Mutational analysis of a minibinder against a DUF4242 domain-containing protein

The starting design is a 63-residue minibinder that lays a four-stranded sheet and a C-terminal loop against its target, a DUF4242 domain-containing protein from a Hydrogenedentes bacterium. All structures and outcomes described here are computed predictions, and none has been measured.

Target sequence: MEYRVTWTIDLDADSPEDAARRALEIHRNPESWATHFEVRNPQDRVQEVDLGYPVKTARAETVHVLVPMEDGIVRGVQTFRTAEAAAKAEKKWLRATNIRDEKEREQKSDWGTGIAVWECDLKG

Starting binder sequence: SNPADILSTTIRFKFGKRNFILDIEVDLKKDTYIAIIRDLDDPDGVKVFQGKAGKALFLKLLQ

This is the structural model for those sequences.
């Protein structure tokens, strides 16, 4: 059966080209939360499909949150849909700050430098 | 369209000896987030982060 698939996103951008470039970057990102599609069959019926949230009764989404800190100061916040993406980002952060083992991590955390990682549920 | 296009949570955590509250909202349609971090030990210590979900930078956001 032949289907027509449409993916739509609303963006703030500096130009139409800039908007298109940003949309393409989001579409190609496997960590994107923009997983909603409209699927039209040959009978012109449209079904909405969400590859990230296929069950409508699920009111919570598990997310992995990563908070880098330096001297007790928050340096940023990242969110990831998978533990694998969060772990990859955590490793990059630890390497960038030259934290090589658990002993260094514990010592620097006591002084407010390091990275905090959580798994938490988002609710609508 | 899905009425639950905005998901949120609140996280209370400690890091070192400081106490924080983190409020996160994710817009599932736009693939964006906003995060508000409050330092409970500093009444002026509120920071706002926002951007594309899963693409937040680890680069220095404070100078």

The binder's first strand follows the target's C-terminal segment. Binder Ser8 makes a backbone hydrogen bond with target Lys123, binder Ile11 and Phe13 rest on target Trp118, and binder Phe15 lies among target Met69, Ser109 and Gly112 to Gly114. Across the sheet, binder Phe20, Leu22, Ile37 and Phe49 cover the region around target Val74 and Val77. Binder Asp31 hydrogen bonds to target Ser32 and Trp33, and the binder's C-terminal loop passes over target Gln78 and Thr79. This design is the first lead, and each variant is built on and compared with the current lead.

Variant 1 carries K55R and is predicted to be tolerated, with no clear change in binding. In the binder's C-terminal loop, Lys55 only grazes target Gln78, and arginine similarly grazes target Asn29. Binder Leu61 gains a contact with target Trp93, but exchanging one peripheral positive charge for another appears to matter little. The mutation is not kept.

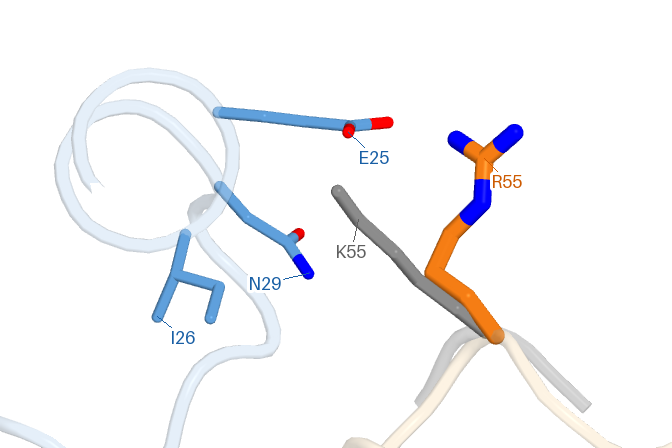
K55R is shown with the old side chain in gray, the new one in orange, and target Glu25, Ile26 and Asn29 in blue. The close-ups each come from a single predicted structure, whose polar contacts are dashed; the text goes by what most predictions agree on, which may be fewer bonds.

Variant 2 combines I24T, K30H and A56H, and is predicted to bind worse. In the current lead, Ile24 in the second strand contacts target Val65 and Thr79, binder Lys30 is marginal, and binder Ala56 lies against target Gln78. The variant cannot be placed reliably, so its contacts are unknown. A smaller, polar threonine may weaken the packing, but its effect is not isolated. The starting design remains the lead.

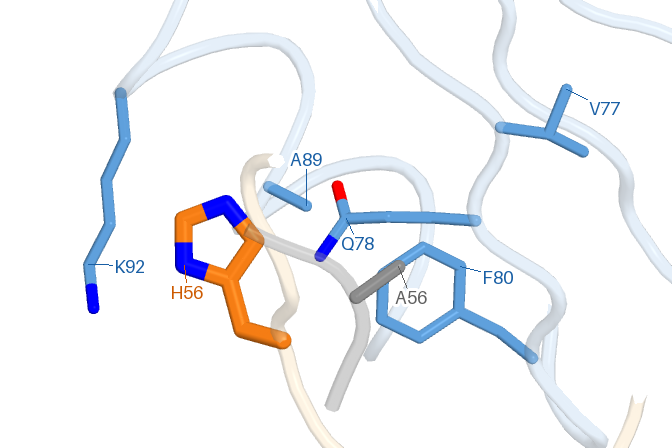
A56H is overlaid on the earlier pose, with target Gln78, Phe80, Ala89 and Lys92.

With F13W, variant 3 is predicted to bind about as well as the current lead. Either ring at this first-strand position rests on target Trp118, while binder Phe15 and Ile24 lose some packing in the variant. The larger ring seems to offer no net benefit, and phenylalanine stays.

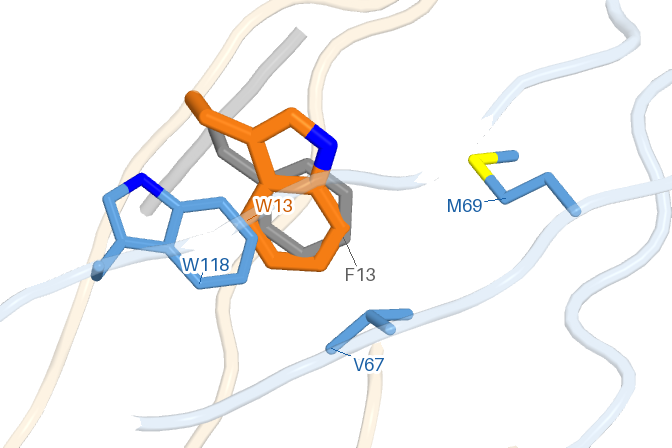
F13W is shown with target Val67, Met69 and Trp118.

Variant 4 introduces A56E, which is predicted to stabilize the complex. Binder Ala56 touches target Gln78 and forms a backbone hydrogen bond with it. Glutamate loses that bond but keeps the packing and extends to target Phe80. Elsewhere, binder Gly16 gains a backbone hydrogen bond with target Ser109 and binder Lys55 a salt bridge with target Glu25. The longer reach and new polar contacts may outweigh some lost packing in the sheet. This variant becomes the current lead.

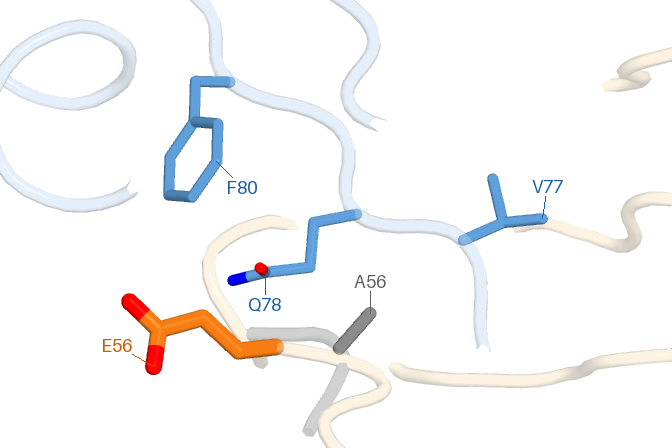
A56E is shown with target Val77, Gln78 and Phe80.

F13W, K30T and D31E, combined in variant 5, are predicted to be damaging. In the current lead, Phe13 contacts target Trp118, Lys30 contacts target Asp10, and Asp31 in the third strand hydrogen bonds to target Ser32, Trp33 and Ala34. No dependable pose emerges for the variant, so contacts cannot explain the result or implicate any one mutation. The set is discarded.

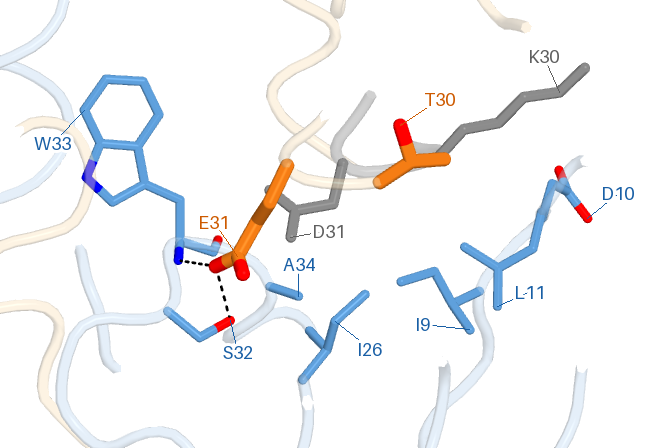
D31E and K30T are shown with target Asp10, Ile26, Ser32, Trp33 and Ala34.

Variant 6, with I6D, L22F and F58V, is predicted to bind worse. Binder Ile6 and Leu22, both in strands, make only glancing contacts beforehand, while binder Phe58 in the loop lies on target Gln78 and Trp93. The variant's placement is uncertain. Aspartate generally suits strands poorly and a larger residue at position 22 could crowd the sheet, but both explanations are conjecture. The lead is unchanged.

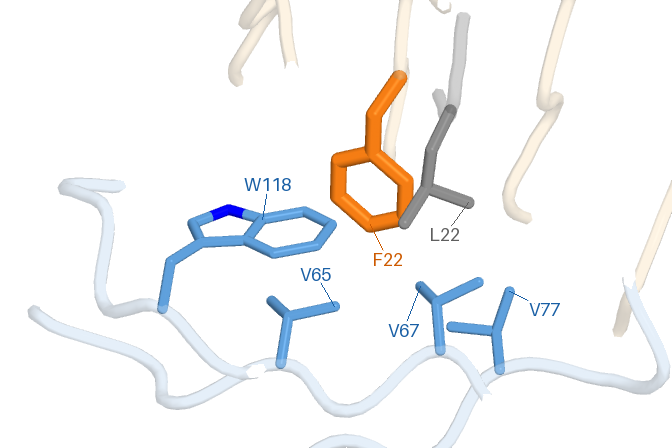
L22F is shown with target Val65, Val67, Val77 and Trp118.

In variant 7, L7K, I37V and K60L are predicted to be tolerated without a net gain. Binder Lys7 retains leucine's contacts with target Leu122 and Lys123 and exchanges target Glu61 for Gly124. The shorter binder Val37 keeps target Val74 but loses Val77, and binder position 60 has no persistent partner in either form. New hydrogen bonds elsewhere may offset the lost packing of binder Phe58. The set is not adopted.

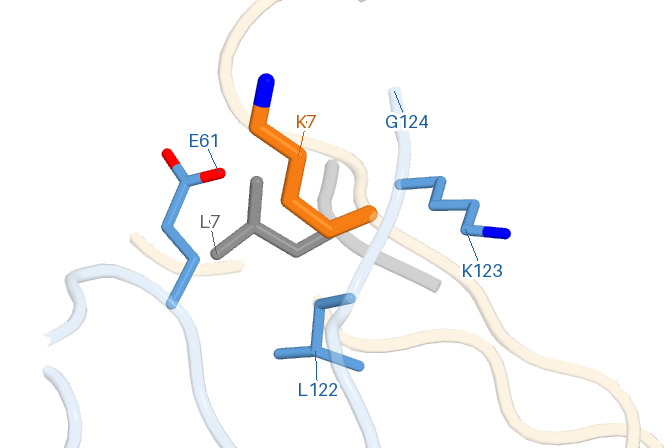
L7K is shown with target Glu61, Leu122, Lys123 and Gly124.

Variant 8 contains I6V, K30L and A53G, which are predicted to destabilize the complex strongly. Binder Ile6 is peripheral in the current lead, whereas its loop residues Lys30 and Ala53 contact target Asp10 and Trp33, respectively. Glycine would remove a packing side chain and loosen the loop, but without a reliable pose this is only a possible cause. The mutations are dropped.

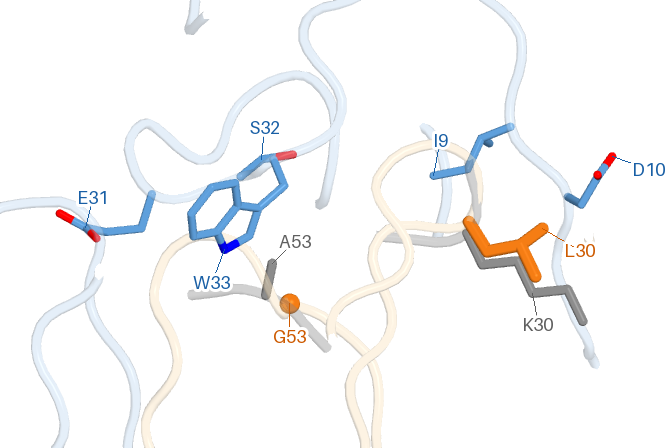
A53G and K30L are overlaid on the earlier pose, with target Ile9, Asp10 and Trp33.

Variant 9 brings together L7K, T9V and A53V, and is predicted to bind far better. Binder Lys7 again lies along target Leu122 to Gly124. In the same strand, Val9 gives up threonine's hydrogen bond to the backbone of target Asp121, but contacts target Cys120 as well as Leu122. Binder Val53 keeps alanine's contact with target Trp33 and adds target Thr79, Phe80 and Arg81. Added nonpolar packing at two separate sites is a plausible explanation, although no mutation is tested alone. All three enter the current lead.

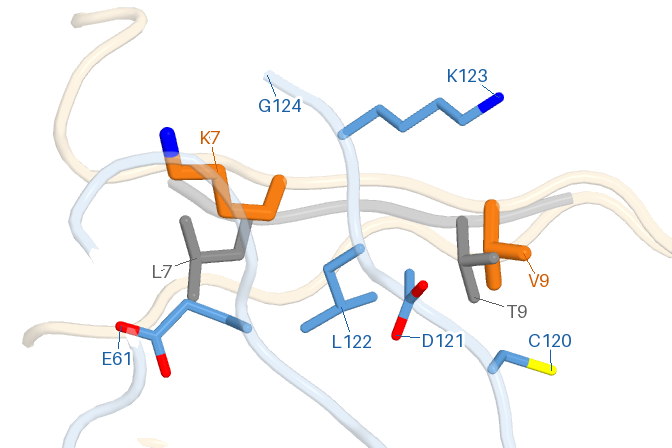
L7K and T9V are shown with target Glu61 and Cys120 to Gly124.

G54F, E56L and L62V in variant 10 are predicted to be severely damaging. All lie in the binder's C-terminal loop. In the current lead, Glu56 now forms a salt bridge with target Lys92, which leucine cannot make. Binder Phe54 keeps glycine's backbone bond to target Thr79 and adds contacts with target Phe80 and Arg81, but the pose shifts, and binder position 62 loses its faint contacts. The missing charge pair and the displacement may outweigh the new packing. The variant is set aside.

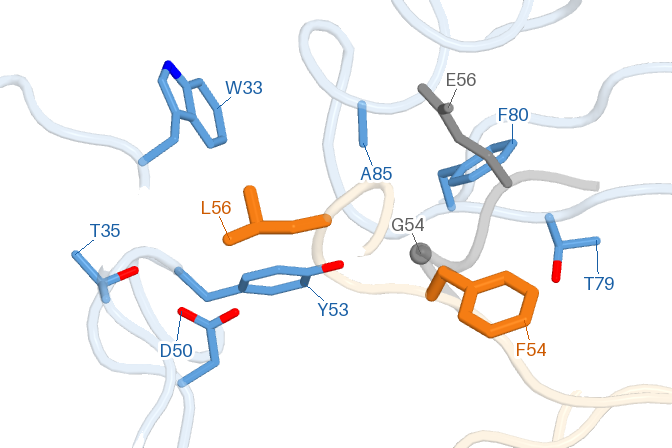
E56L and G54F are shown with target Trp33, Thr79, Phe80 and Ala85, with the old binder overlaid on the new pose.

Variant 11 carries R18K, L28T and D31E, a combination predicted to be advantageous. Binder Lys18 in the second strand brushes target Gly72, where arginine had no lasting contact. Binder Thr28 retains little of leucine's packing against target Glu61, and binder Glu31 loses aspartate's contact with target Trp33 and salt bridge with target Arg81. These changes are mostly losses and do not explain the improvement. The variant becomes the current lead.

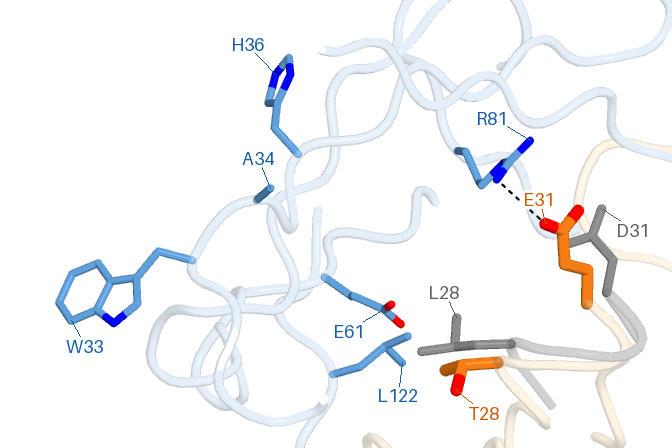
D31E and L28T are shown with target Trp33, Glu61, Arg81 and Leu122.

With I24L, E56S and L57D, variant 12 is predicted to bind worse. Binder position 24 moves its contact from target Val65 to Thr79. Binder Ser56 loses the salt bridge to target Lys92, and binder Asp57 loses leucine's packing and backbone hydrogen bond with target Gln78. A less firmly held loop is a reasonable inference, and the lead stays as it is.

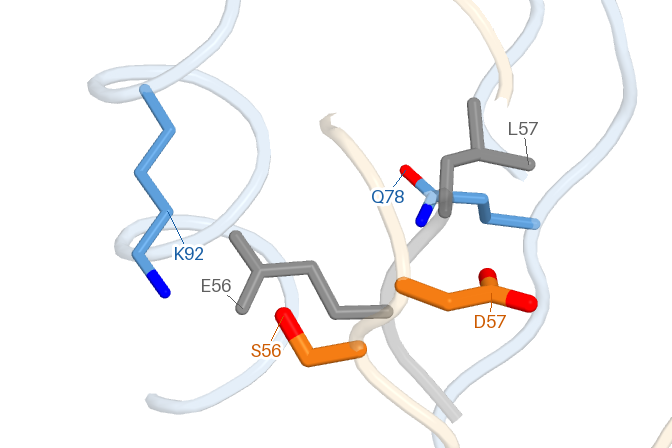
E56S and L57D are shown with target Gln78 and Lys92, with the old binder overlaid on the new pose.

Variant 13 combines S8D, I37W and K47S, and is predicted to bind much worse. Binder Asp8 preserves the backbone bond with target Lys123. In the third strand, binder Trp37 reaches beyond target Val74 to Val67 and Met69, while Ser47 in the fourth loses lysine's hydrogen bond to the backbone of target Val74. Binder Phe20 also loses target Val74, and binder Phe15 and Gly16 lose target Ser109, suggesting that the bulky indole may displace its neighbors. None of the mutations is retained.

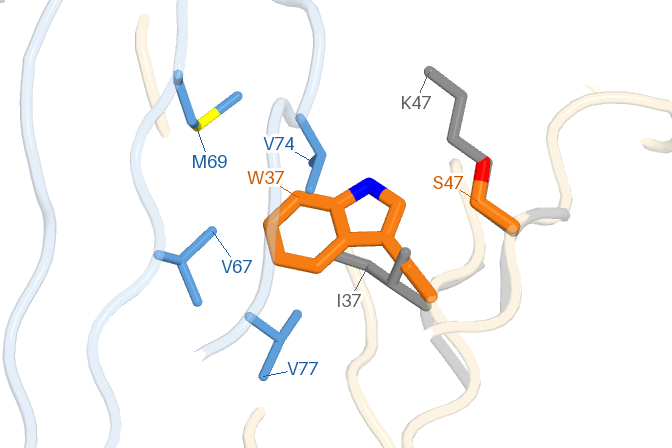
I37W and K47S are shown with target Val67, Met69, Val74 and Val77, with the old binder overlaid on the new pose.

In variant 14, F13V, K47M and L61V are predicted to destabilize the complex. Binder Val13 still touches target Trp118 but offers less surface than a ring. Binder Met47 rests against target Val74 without lysine's hydrogen bond, and binder Val61 loses leucine's light contacts. Binder Ile11, Phe15 and Gly16 also lose interactions, so a looser first strand may contribute along with the missing bond. The current lead is kept.

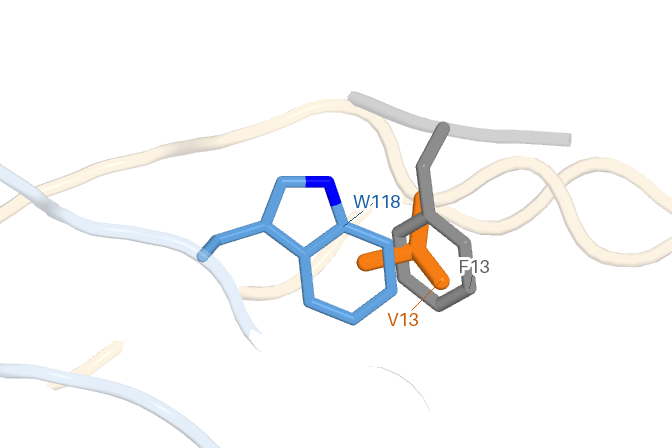
F13V is shown with target Trp118, with the old binder overlaid on the new pose.

G45D, the sole mutation in variant 15, is predicted to leave binding essentially unchanged. Neither residue at this binder loop position engages the target consistently, which may be why the charge is accepted. Binder Phe20 loses target Met69 and binder Lys47 loses its bond to target Val74, suggesting that neither contact is indispensable. Glycine stays.

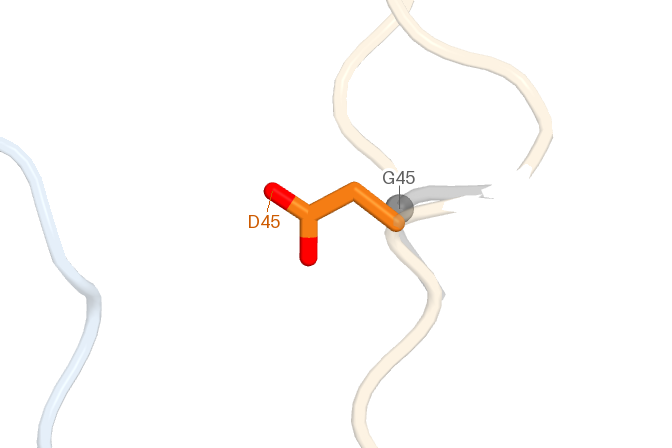
G45D is shown with the old binder overlaid on the new pose and no target residue near enough to draw.

Variant 16 pairs S8G with L61V, and the pair is predicted to be tolerated. Binder Gly8 maintains the bond with target Lys123, as expected for an interaction between backbones. Binder Val61 settles against target Arg75, whereas leucine skims target Arg75 and Trp93. With no clear gain, the pair is not carried forward.

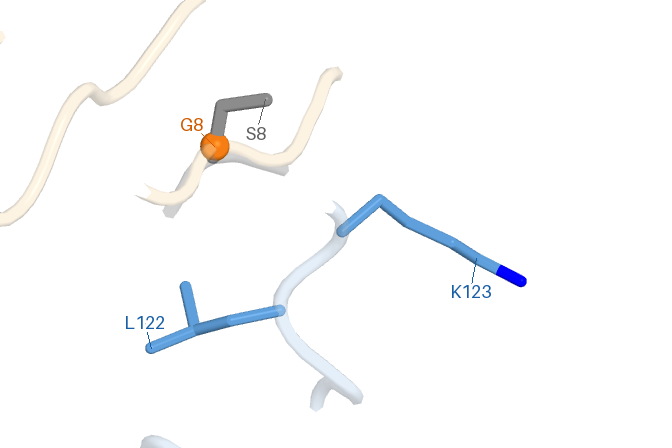
S8G is shown with target Leu122 and Lys123, with the old binder overlaid on the new pose.

Variant 17, with K30T and F58Y, is predicted to bind better. Neither binder loop position holds a stable target contact before or after mutation. However, binder Leu59 gains packing against target Pro68 and Trp93, and binder Lys60 gains a backbone hydrogen bond to target Arg75, while binder Phe20, Leu22 and Leu62 lose contacts. The benefit may be indirect, through a reseating of the C-terminal loop. Both mutations join the current lead.

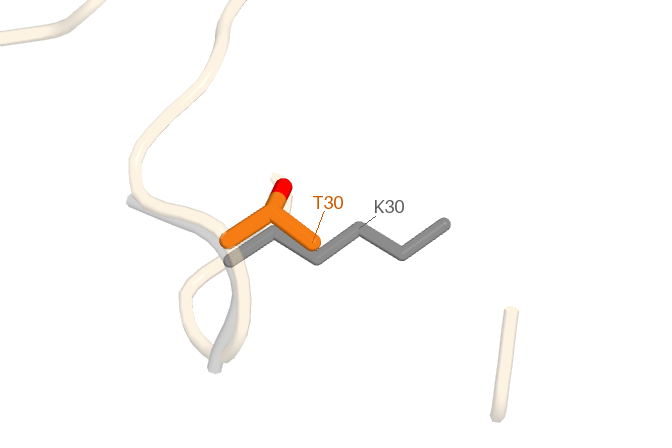
K30T is shown with no target residue near enough to draw.

Variant 18 introduces F15Y, which is predicted to be damaging. Binder Tyr15 keeps phenylalanine's contacts with target Met69, Ser109 and Gly112 to Gly114, adds target Ala116, and hydrogen bonds to the backbone of target Thr113, Gly114 and Ile115. Farther away, binder Glu56 loses packing against target Lys92, and binder Leu61 against target Trp93. The new bonds may not repay the cost of removing a hydroxyl from water, or the distant losses may dominate. Phenylalanine is retained.

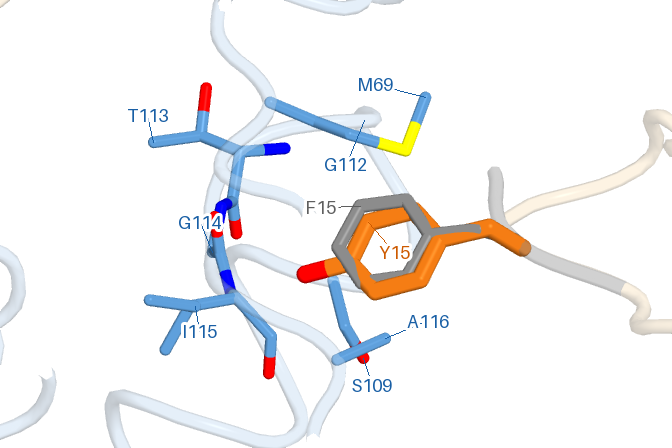
F15Y is shown with target Met69, Ser109 and Gly112 to Ala116.

F49Q, K52Y and L61N in variant 19 are predicted to destabilize the complex greatly. Binder Phe49 in the fourth strand spans target Val74 to Val77, whereas glutamine covers only target Gly76 and Val77, despite bonding to the latter's backbone. Binder position 52 stays marginal, and binder Asn61 loses leucine's packing against target Glu70, Trp93 and Ala96. Replacing two hydrophobic side chains with amides probably sacrifices useful buried surface, though their shares cannot be separated. The variant is discarded.

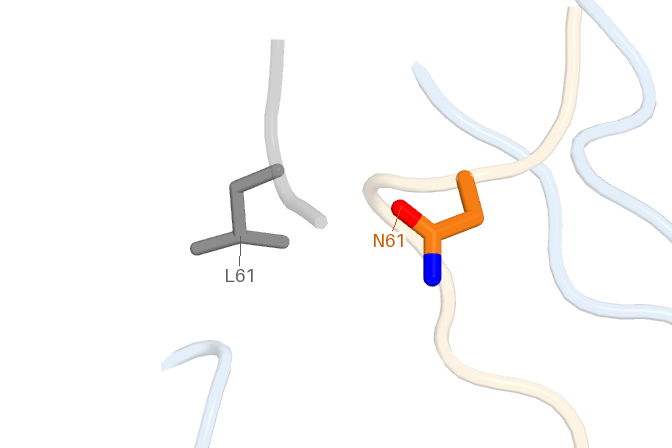
L61N is shown with the old binder overlaid on the new pose and no target residue near enough to draw.

The best design overall is variant 17, which carries L7K, T9V, R18K, L28T, K30T, D31E, A53V, A56E and F58Y. It is predicted to bind far better than the starting design, and its interface is modelled with confidence.

Final binder sequence: SNPADIKSVTIRFKFGKKNFILDIEVDTKTETYIAIIRDLDDPDGVKVFQGKVGKELYLKLLQ

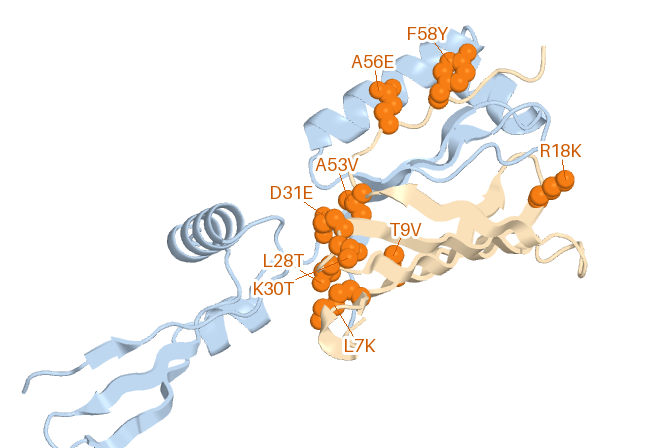
The final complex is shown with the target in pale blue, the binder in pale orange, and side chains that differ from the start as orange spheres.

The predictions favor a binder with a largely hydrophobic sheet face. In the first strand, this means aliphatic residues at positions 9 and 11 near target Cys120, an aromatic ring at 13 against target Trp118, and phenylalanine at 15 beside target Met69 and Gly112 to Gly114. Binder Phe20, Tyr33, Ala35, Ile37 and Phe49 cover target Val74 to Val77. Backbone hydrogen bonds from binder positions 8, 16 and 54 to target Lys123, Ser109 and Thr79 secure the edges. In the C-terminal loop, the favored pattern is valine at 53 against target Phe80, glutamate at 56 opposite target Lys92, leucine at 57 on target Gln78, and leucines at 59 and 61 on target Trp93.

The predictions argue against a hydroxyl on the ring at binder position 15. Less certainly, because the mutations come in groups, they also disfavor bulky aromatics at 37 and 54, polar residues at 24, 49, 57 and 61, smaller side chains at 13 and 53, and loss of the negative charge at 56. Added contacts alone do not ensure better predicted binding, and this target appears best served by side chains that fill its nonpolar patches without unsettling the surrounding backbone bonds.